The starting design is a nanobody modelled against a DUF3297 family protein from Comamonas. It sits with CDR3 along the target's surface, pairing backbone to backbone, while CDR2 and several framework side chains cover a neighbouring patch. Every structure and outcome here comes from computation, and nothing has been measured.

Target sequence: MTQPTERPALPDHLSIDPRSPHFVAAVFEHDVGIRFNGQERQDVEEYCVSEGWVKVPAGKTLDRKGRPLLMKLKGTVEAYYR

Starting nanobody: QVQLQESGGGLVQPGGSLRLSCAASGRTEGTINGSWFRQAPGKEREFVATAVVIGGLTFYADSVQGRFTVSRDNAKNTVYLQMNSLKPEDTAVYYCAILILKSDGTLRLYWGQGTQVTVSS

The predicted pose of the binder on its target:
């Protein structure tokens, strides 16, 4: 029996946070890579292609809810399946 | 490759307790979080709880807040869900999920096979 192998289109806005409205589990069931300004990044927690930004941890700093403090970096974003 | 095995499900009376375990094996380096989801027949899979590795933060769906506790044993690569004060509405297949950042930069979510929890009415 053939397993479903259909990959959803990568969304314009995606987050790794399962509580986020931008978390899409079906996307992460495939191997996802992120480029920012043409370079692979391994620390992207959220991106938006149309607005041109990624959010990455700002070192070990935590916000008031105990989550890593995120930096928004403006630039060219490409998400792709590996 | 990562395999997840849930255990601890079963039949329990309302008000009872169960403890679910999710053992991860294989290449688990780079685990970002471990989460529990559940799916009742005819309904969409819904978020239950997550334990974030860095920072140790836990999060819960409103419907389980105060009754369920998620925890993680890093040495055993195991995520737990302690379920207290169980209600018939908690009846579902419970799925463990682990989000991993692989060494090649890939983000990937792995699912377990699920374990049935039935709370008798």
């Amino acid at each position: 029996m053939t397993q479903p192998t259909e990959r959803p289109a990568l969304p314009d806005h995606l987050s790794i946070d399962p509580r986020s409205p931008h978390f899409v589990a079906a996307v992460f069931e495939h191997d996802v890579g992120i480029r920012f300004n043409g370079q692979e990044r391994q620390d992207v927690e959220e991106y938006c292609v149309s607005e041109g930004w990624v959010k990455v941890p700002a070192g070990k700093t935590l916000d008031r809810k105990g989550r890593p403090l995120l930096m928004k970096l403006k630039g060219t974003v490409e998400a792709y399946y590996r | 490759q990562v395999q997840l095995q849930e255990s601890g499900g079963g039949l329990v009376q309302p008000g009872g307790s169960l403890r679910l375990s999710c053992a991860a094996s294989g290449r688990t380096e780079g685990t970002i979080n471990g989460s529990w989801f559940r799916q009742a027949p005819g309904k969409e899979r819904e978020f239950v709880a997550t334990a974030v590795v860095i920072g140790g933060l836990t999060f819960y769906a409103d419907s389980v807040q105060g009754r369920f506790t998620v925890s993680r044993d890093n040495a055993k690569n195991t995520v737990y869900l302690q379920m207290n004060s169980l209600k018939p509405e908690d009846t579902a297949v419970y799925y463990c999920a682990i989000l991993i950042l692989k060494s090649d930069g890939t983000l990937r979510l792995y699912w377990g096979q699920g374990t049935q929890v039935t709370v008798s009415s």

Numbering runs sequentially along each chain, without an antibody numbering scheme. In the binder's CDR3, L99, L107 and L109 gather around the target's F28, while K102 and R108 form salt bridges with the target's D31. The binder's framework residues F37 and F47 cover the target's P18, R19 and F23. Each variant is made from, and compared with, the best design so far, called the incumbent.

## Variant 1: F59L/L99F/D104Q

The binder's F59, in CDR2, lies against the target's R19 and R67. In CDR3, L99 touches I16 and F28, and D104 makes a backbone hydrogen bond to R82. What follows from changing all three?

The variant underperforms in silico. It has no reliable placement on the target, so no single substitution can be blamed.

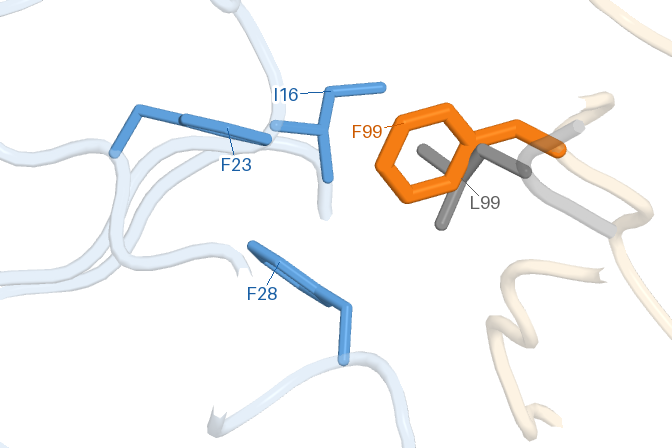
L99F beside the target's I16, F23 and F28, with the old side chain gray, the new one orange and target residues blue. These views use one predicted model apiece and draw its polar contacts as dashes; some don't hold up in repeat predictions, and the text doesn't count them.

## Variant 2: L99A

Alanine shortens the binder side chain that meets the target's I16 and F28. Is a methyl group enough here?

The substitution is predicted to weaken binding, and the binding mode becomes uncertain. Leucine probably fills a hydrophobic space that alanine cannot reach across.

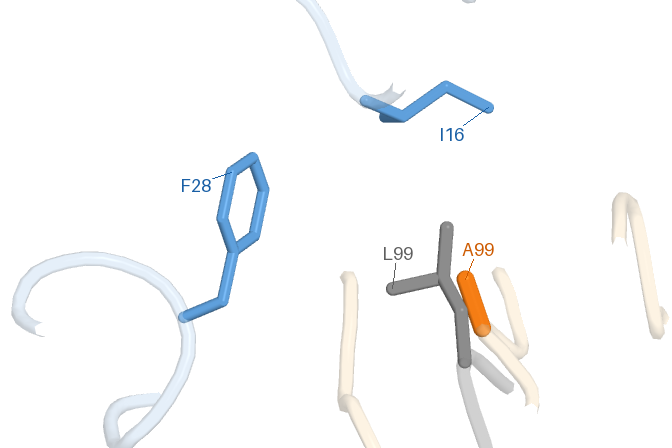
L99A with the target's I16 and F28.

## Variant 3: G105N/L107V

In CDR3, G105 only grazes the target's V32, Q42 and R82, while L107 contacts I16 and F28 and pairs with the backbone of V32. How does enlarging one and trimming the other work out?

Predicted affinity is much higher, and this becomes the incumbent. N105 hydrogen-bonds to the target's E40 and Q42, while V107 keeps F28 and V32 but loses I16. Some packing by the binder's R108 and L109 also drops away. The new amide is the likely benefit, though this pair cannot establish that.

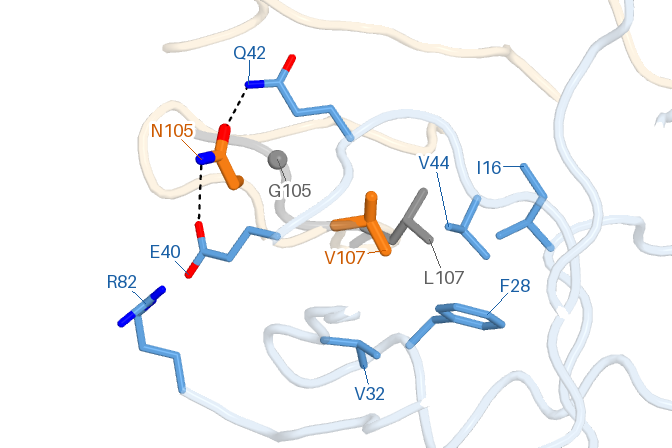
G105N/L107V amid the target's I16, F28, V32, E40 and Q42.

## Variant 4: V107S/R108Y

The binder's V107 touches the target's F28 and V32. Its neighbour R108 lies along E29 and H30, bonding to the E29 backbone and the D31 carboxylate. Can two hydroxyl-bearing residues take over?

The modelled interface deteriorates sharply, leaving no dependable pose. Losing hydrophobic contact, the salt bridge or both could account for it.

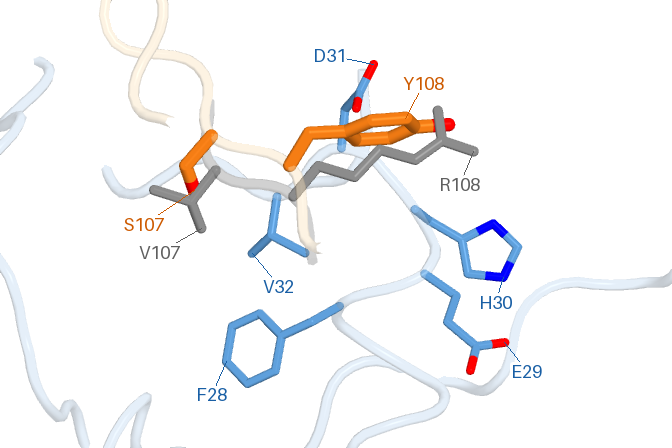
V107S/R108Y laid onto the incumbent's pose, near the target's F28, E29 and D31.

## Variant 5: L99K/R108T

The binder's L99 currently touches the target's I16, and R108 pairs with D31. What if the positive charge leaves position 108 and appears at 99?

Predicted affinity is far lower, and the nanobody finds no convincing position. Lysine may be costly to bury, and threonine cannot form the salt bridge, but their effects are not separated.

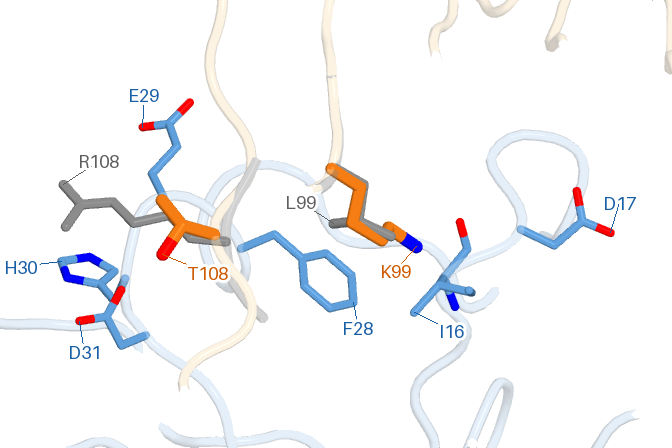
L99K/R108T overlaid on the incumbent's pose, with the target's I16, F28 and D31.

## Variant 6: L109D

L109, late in CDR3, rests on the target's F28 and hydrogen-bonds to it backbone to backbone. Aspartate has the same backbone groups, so does the side chain matter?

This substitution alone is predicted to weaken binding greatly, and the docking becomes unreliable. A carboxylate probably pays heavily for shedding water beside an aromatic ring and close to the target's acidic E29.

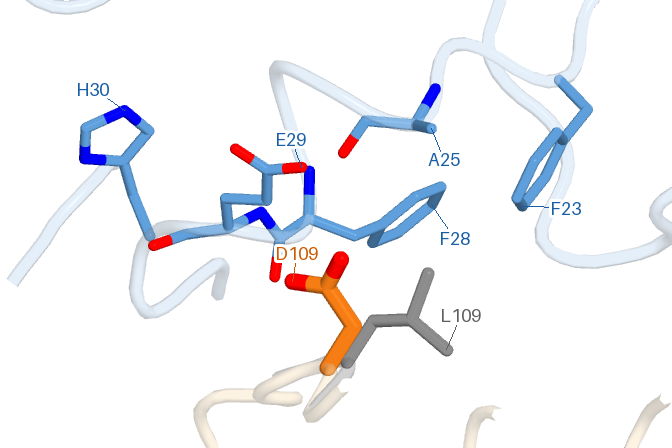
L109D superimposed on the incumbent's pose, beside the target's A25, F28 and E29.

## Variant 7: D104Y

The binder's D104 sits near the like-charged D31 of the target, but also engages R82 through a salt bridge, packing and a backbone hydrogen bond. Is a neutral ring a good trade?

The variant underperforms badly in silico, with no trustworthy pose. The attraction to R82 may outweigh the repulsion from D31, or tyrosine may be too bulky for this part of the loop.

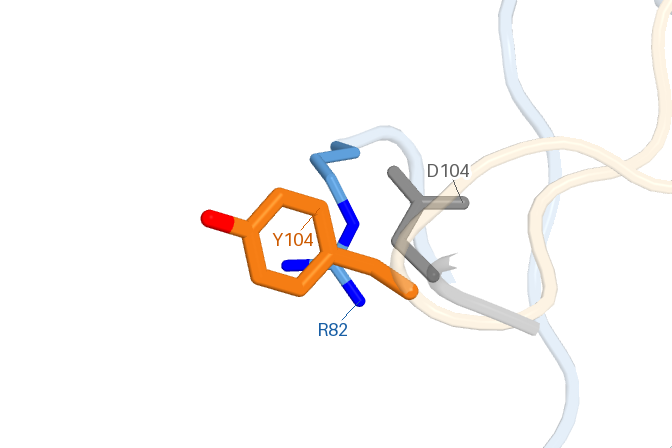
D104Y placed on the incumbent's pose, next to the target's R82.

## Variant 8: V107L

The binder's V107 touches the target's F28 and pairs with V32. What does returning to the original leucine do?

The modelled interface improves, giving a new incumbent. L107 keeps the same partners, while the binder's R108 regains packing against D31 and L109 against A25, suggesting that leucine seats the loop better. Only G105N now differs from the start, so it earns the credit for the earlier gain.

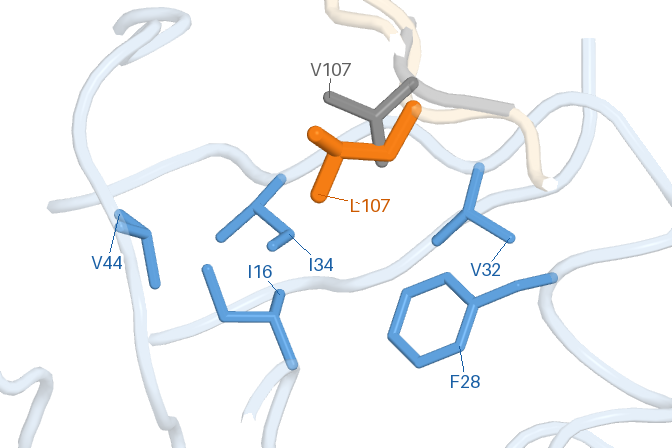
V107L with the target's I16, F28 and V32.

## Variant 9: F59W/L101S/L109N

The binder's F59 touches the target's R19, L101 in CDR3 leans on Q42, and L109 meets A25 and F28. How does a larger ring fare alongside two small polar residues?

Predicted affinity falls steeply, and no clear binding mode emerges. A polar residue at 109 echoes L109D, although either other substitution could contribute.

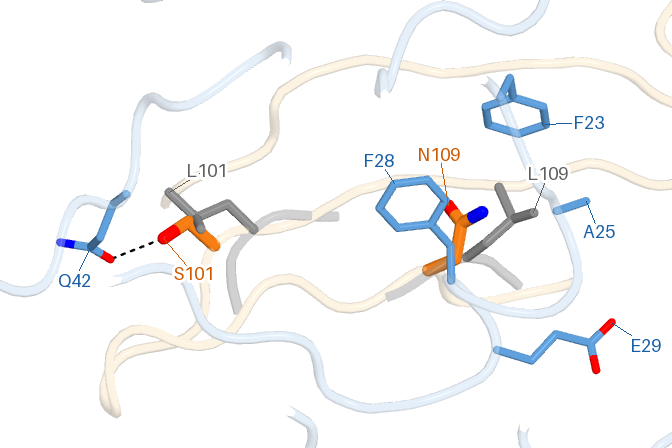
L101S and L109N near the target's A25, F28 and Q42.

## Variant 10: G34S/I54R/G56N

G34 in CDR1 and I54 and G56 in CDR2 have no steady contact with the target. Can changing them make a difference?

The variant outperforms in silico and becomes the incumbent, carrying all three substitutions forward. R54 forms a salt bridge with the target's E45 and lies against P57 and P68, and the binder's T50 now touches P18. S34 and N56 still make no lasting contact. Arginine's reach and charge are the likeliest explanation, but its effect is not isolated.

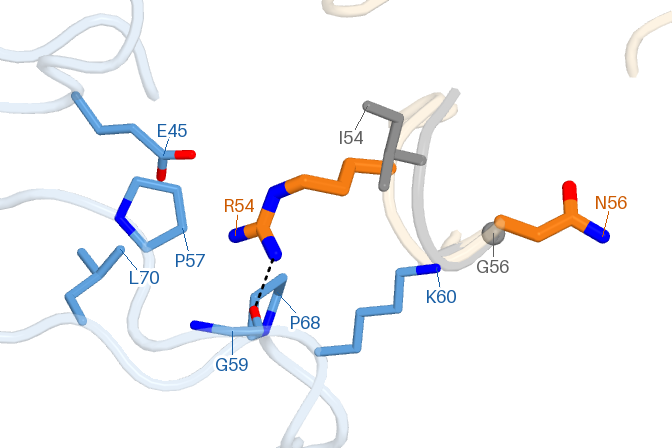
I54R and G56N with the target's E45, P57 and P68.

## Variant 11: S35N/T106K/L107Q

The binder's S35, in CDR1, brushes the target's P18. In CDR3, T106 lies against D31, V32 and R82, and L107 against F28. Do larger or more polar side chains suit these sites?

The modelled interface deteriorates markedly. N35 still only skims P18, while Q107 adds a hydrogen bond to the target's V44 backbone and the binder's N33 adds one to that of I16. However, K106 brings positive charge near R82, and Q107 puts an amide against F28. Those costs may exceed the value of the new bonds.

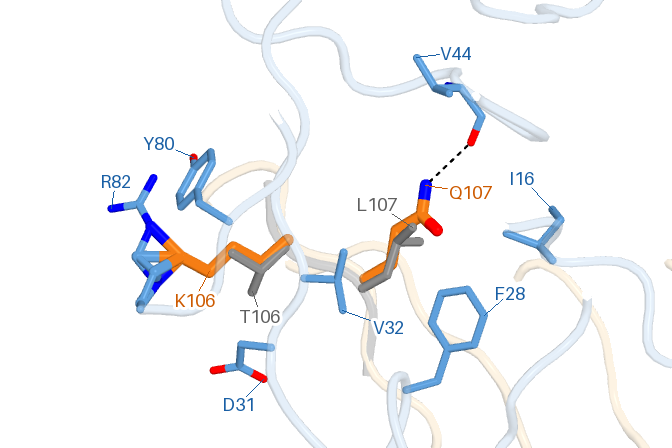
T106K and L107Q among the target's F28, D31, V44 and R82.

## Variant 12: F59Y/T106N

The binder's F59 spans the target's R19 and R67, and T106 touches D31, V32 and R82. What comes of two fairly conservative substitutions?

Together they are predicted to weaken binding substantially. Y59 loses R67, and N106 keeps threonine's partners. Elsewhere in the binder, K102 and D104 lose packing against D31 and R82, while N33 bonds to the I16 backbone. These modest shifts do not readily explain so large a drop.

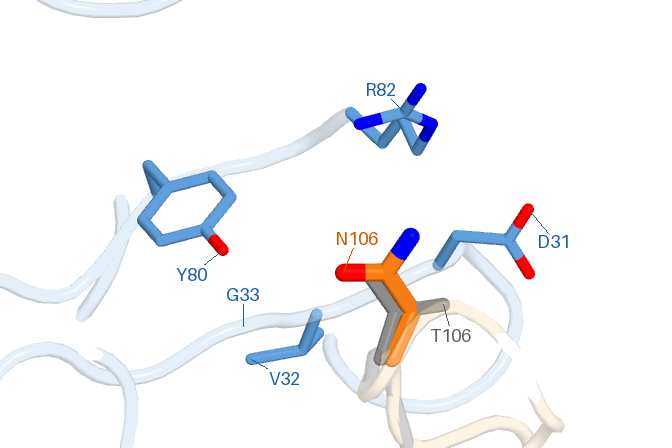
T106N with the target's D31, V32 and R82.

## Variant 13: L99H/K102T

The binder's L99 contacts the target's I16 and F28, and K102 forms a salt bridge with D31. Will histidine and threonine serve?

Predicted affinity is much lower, and the nanobody's placement is uncertain. A polar ring in the hydrophobic patch and a lost charge pair are both plausible causes.

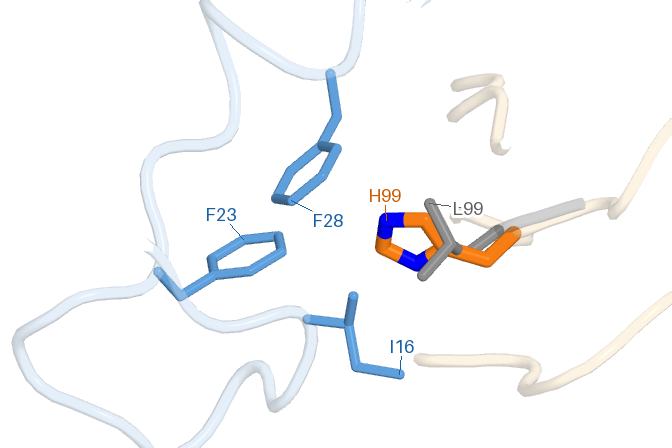
L99H laid onto the incumbent's pose, with the target's I16, F23 and F28.

## Variant 14: L101I

The binder's L101 leans on the target's Q42. Does moving the side chain's branch point matter?

Predicted affinity is about the same, so the incumbent stays. I101 still touches Q42, the binder's N105 picks up a hydrogen bond to E40, and K102 loses some packing against D31. Either aliphatic shape seems to fit.

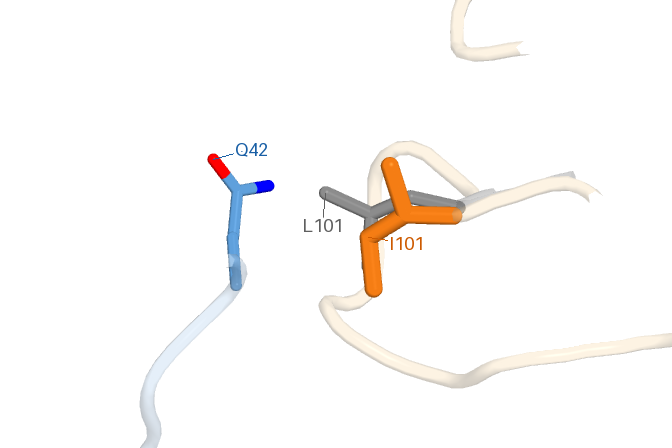
L101I beside the target's Q42.

## Variant 15: F59L/L99I/L107D

The binder's F59 covers the target's R19 and R67, L99 meets I16 and F28, and L107 adjoins F28 and V32. How do two hydrophobic swaps and an added acid combine?

The variant underperforms heavily in silico and lacks a credible pose. Aspartate beside F28 is a natural suspect, though the other substitutions are not cleared.

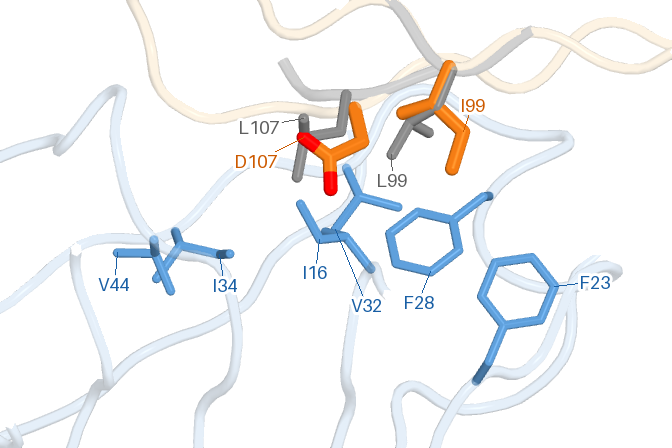
L99I and L107D overlaid on the incumbent's pose, near the target's I16, F28 and V32.

## Variant 16: R54K/L109E

The binder's R54 pairs with the target's E45 and touches P57 and P68, while L109 contacts A25 and F28. What happens with a different base at the first site and a long acid at the second?

The modelled interface deteriorates severely, with no well-defined docking. Given L109D, the glutamate may be sufficient cause, so little can be said about lysine at 54.

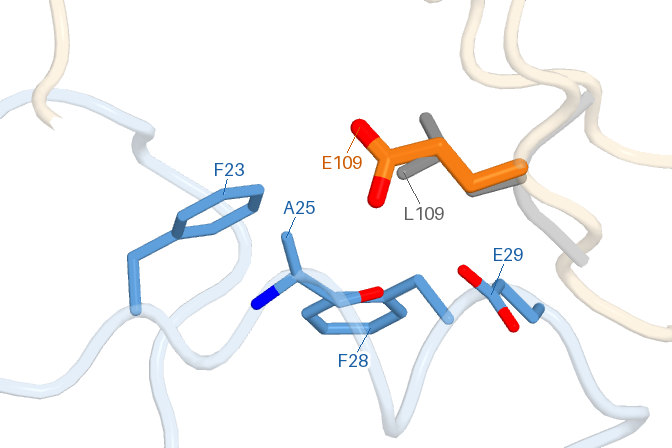
L109E near the target's A25, F28 and E29.

## Variant 17: T106Y

The binder's T106 sits against the target's D31, V32 and R82. What does a large aromatic ring do here?

The variant performs about equally in silico and is not carried forward. Y106 extends to the target's G33 and Y80, but the binder's D104 loses its packing and backbone bond with R82, and K102 approaches that like-charged arginine. Gains and losses appear to cancel.

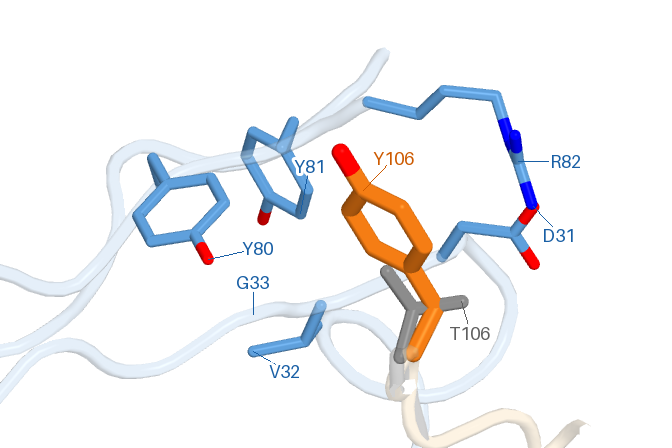
T106Y with the target's D31, V32, G33, Y80 and R82.

## Variant 18: L99F/L107K/R108I

The binder's L99 and L107 both touch the target's F28, and R108 engages E29, H30 and D31. Can position 99 take a ring while 107 and 108 exchange hydrophobic and basic character?

The combination is predicted to weaken binding greatly, and no pose is dependable. Placing charge by F28 and removing it from D31 probably mismatches both surfaces, while phenylalanine's share is unknown.

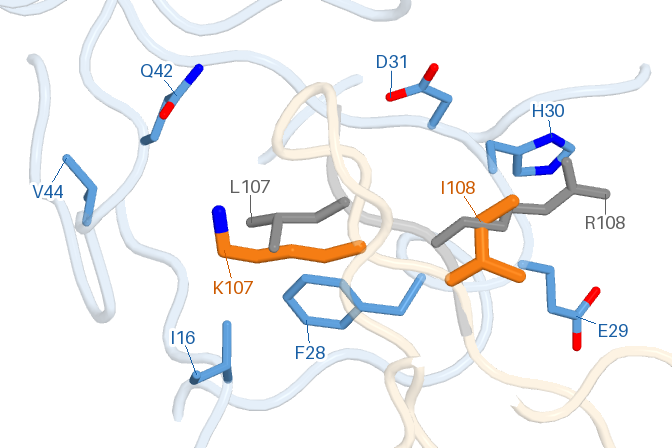
L107K and R108I near the target's F28, E29 and D31.

## The resulting design

The best design overall is variant 10, which differs from the start by G34S/I54R/G56N/G105N. Its predicted affinity is far higher than that of the start, and its interface is modelled with confidence.

Final nanobody: QVQLQESGGGLVQPGGSLRLSCAASGRTEGTINSSWFRQAPGKEREFVATAVVRGNLTFYADSVQGRFTVSRDNAKNTVYLQMNSLKPEDTAVYYCAILILKSDNTLRLYWGQGTQVTVSS

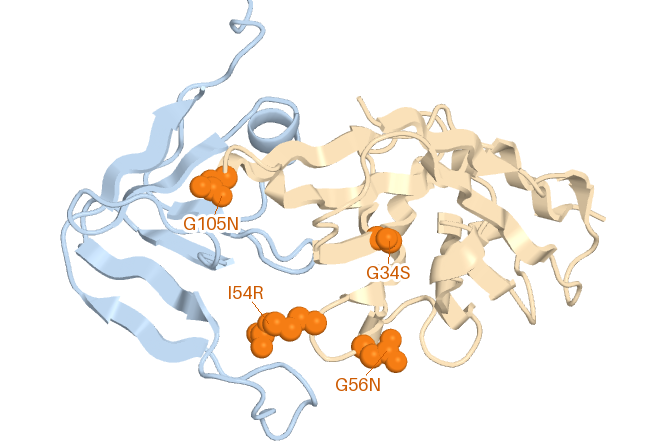
The whole final complex, with the target pale blue, the binder pale orange and side chains that differ from the start as orange spheres.

## What this target wants

The predictions favor a hydrophobic centre, with binder leucines at 99, 107 and 109 around the target's F28 and backbone pairing to F28 and V32. Around it, they favor matched polar partners: N105 at the target's Q42, D104 at R82, K102 and R108 at D31, and R54 at E45. Support is most direct for L99, D104, N105, L107 and L109, since the others change only in combinations.

The favored design also keeps F59 against the target's R19 and R67, along with the aromatic framework contacts. Position 101 accepts isoleucine and 106 accepts tyrosine, with no predicted gain. The models argue against shrinking 99 or 107, putting polar or charged groups beside F28, and giving up salt bridges. Additional contacts seem to help only when the existing hydrophobic and charge matches survive.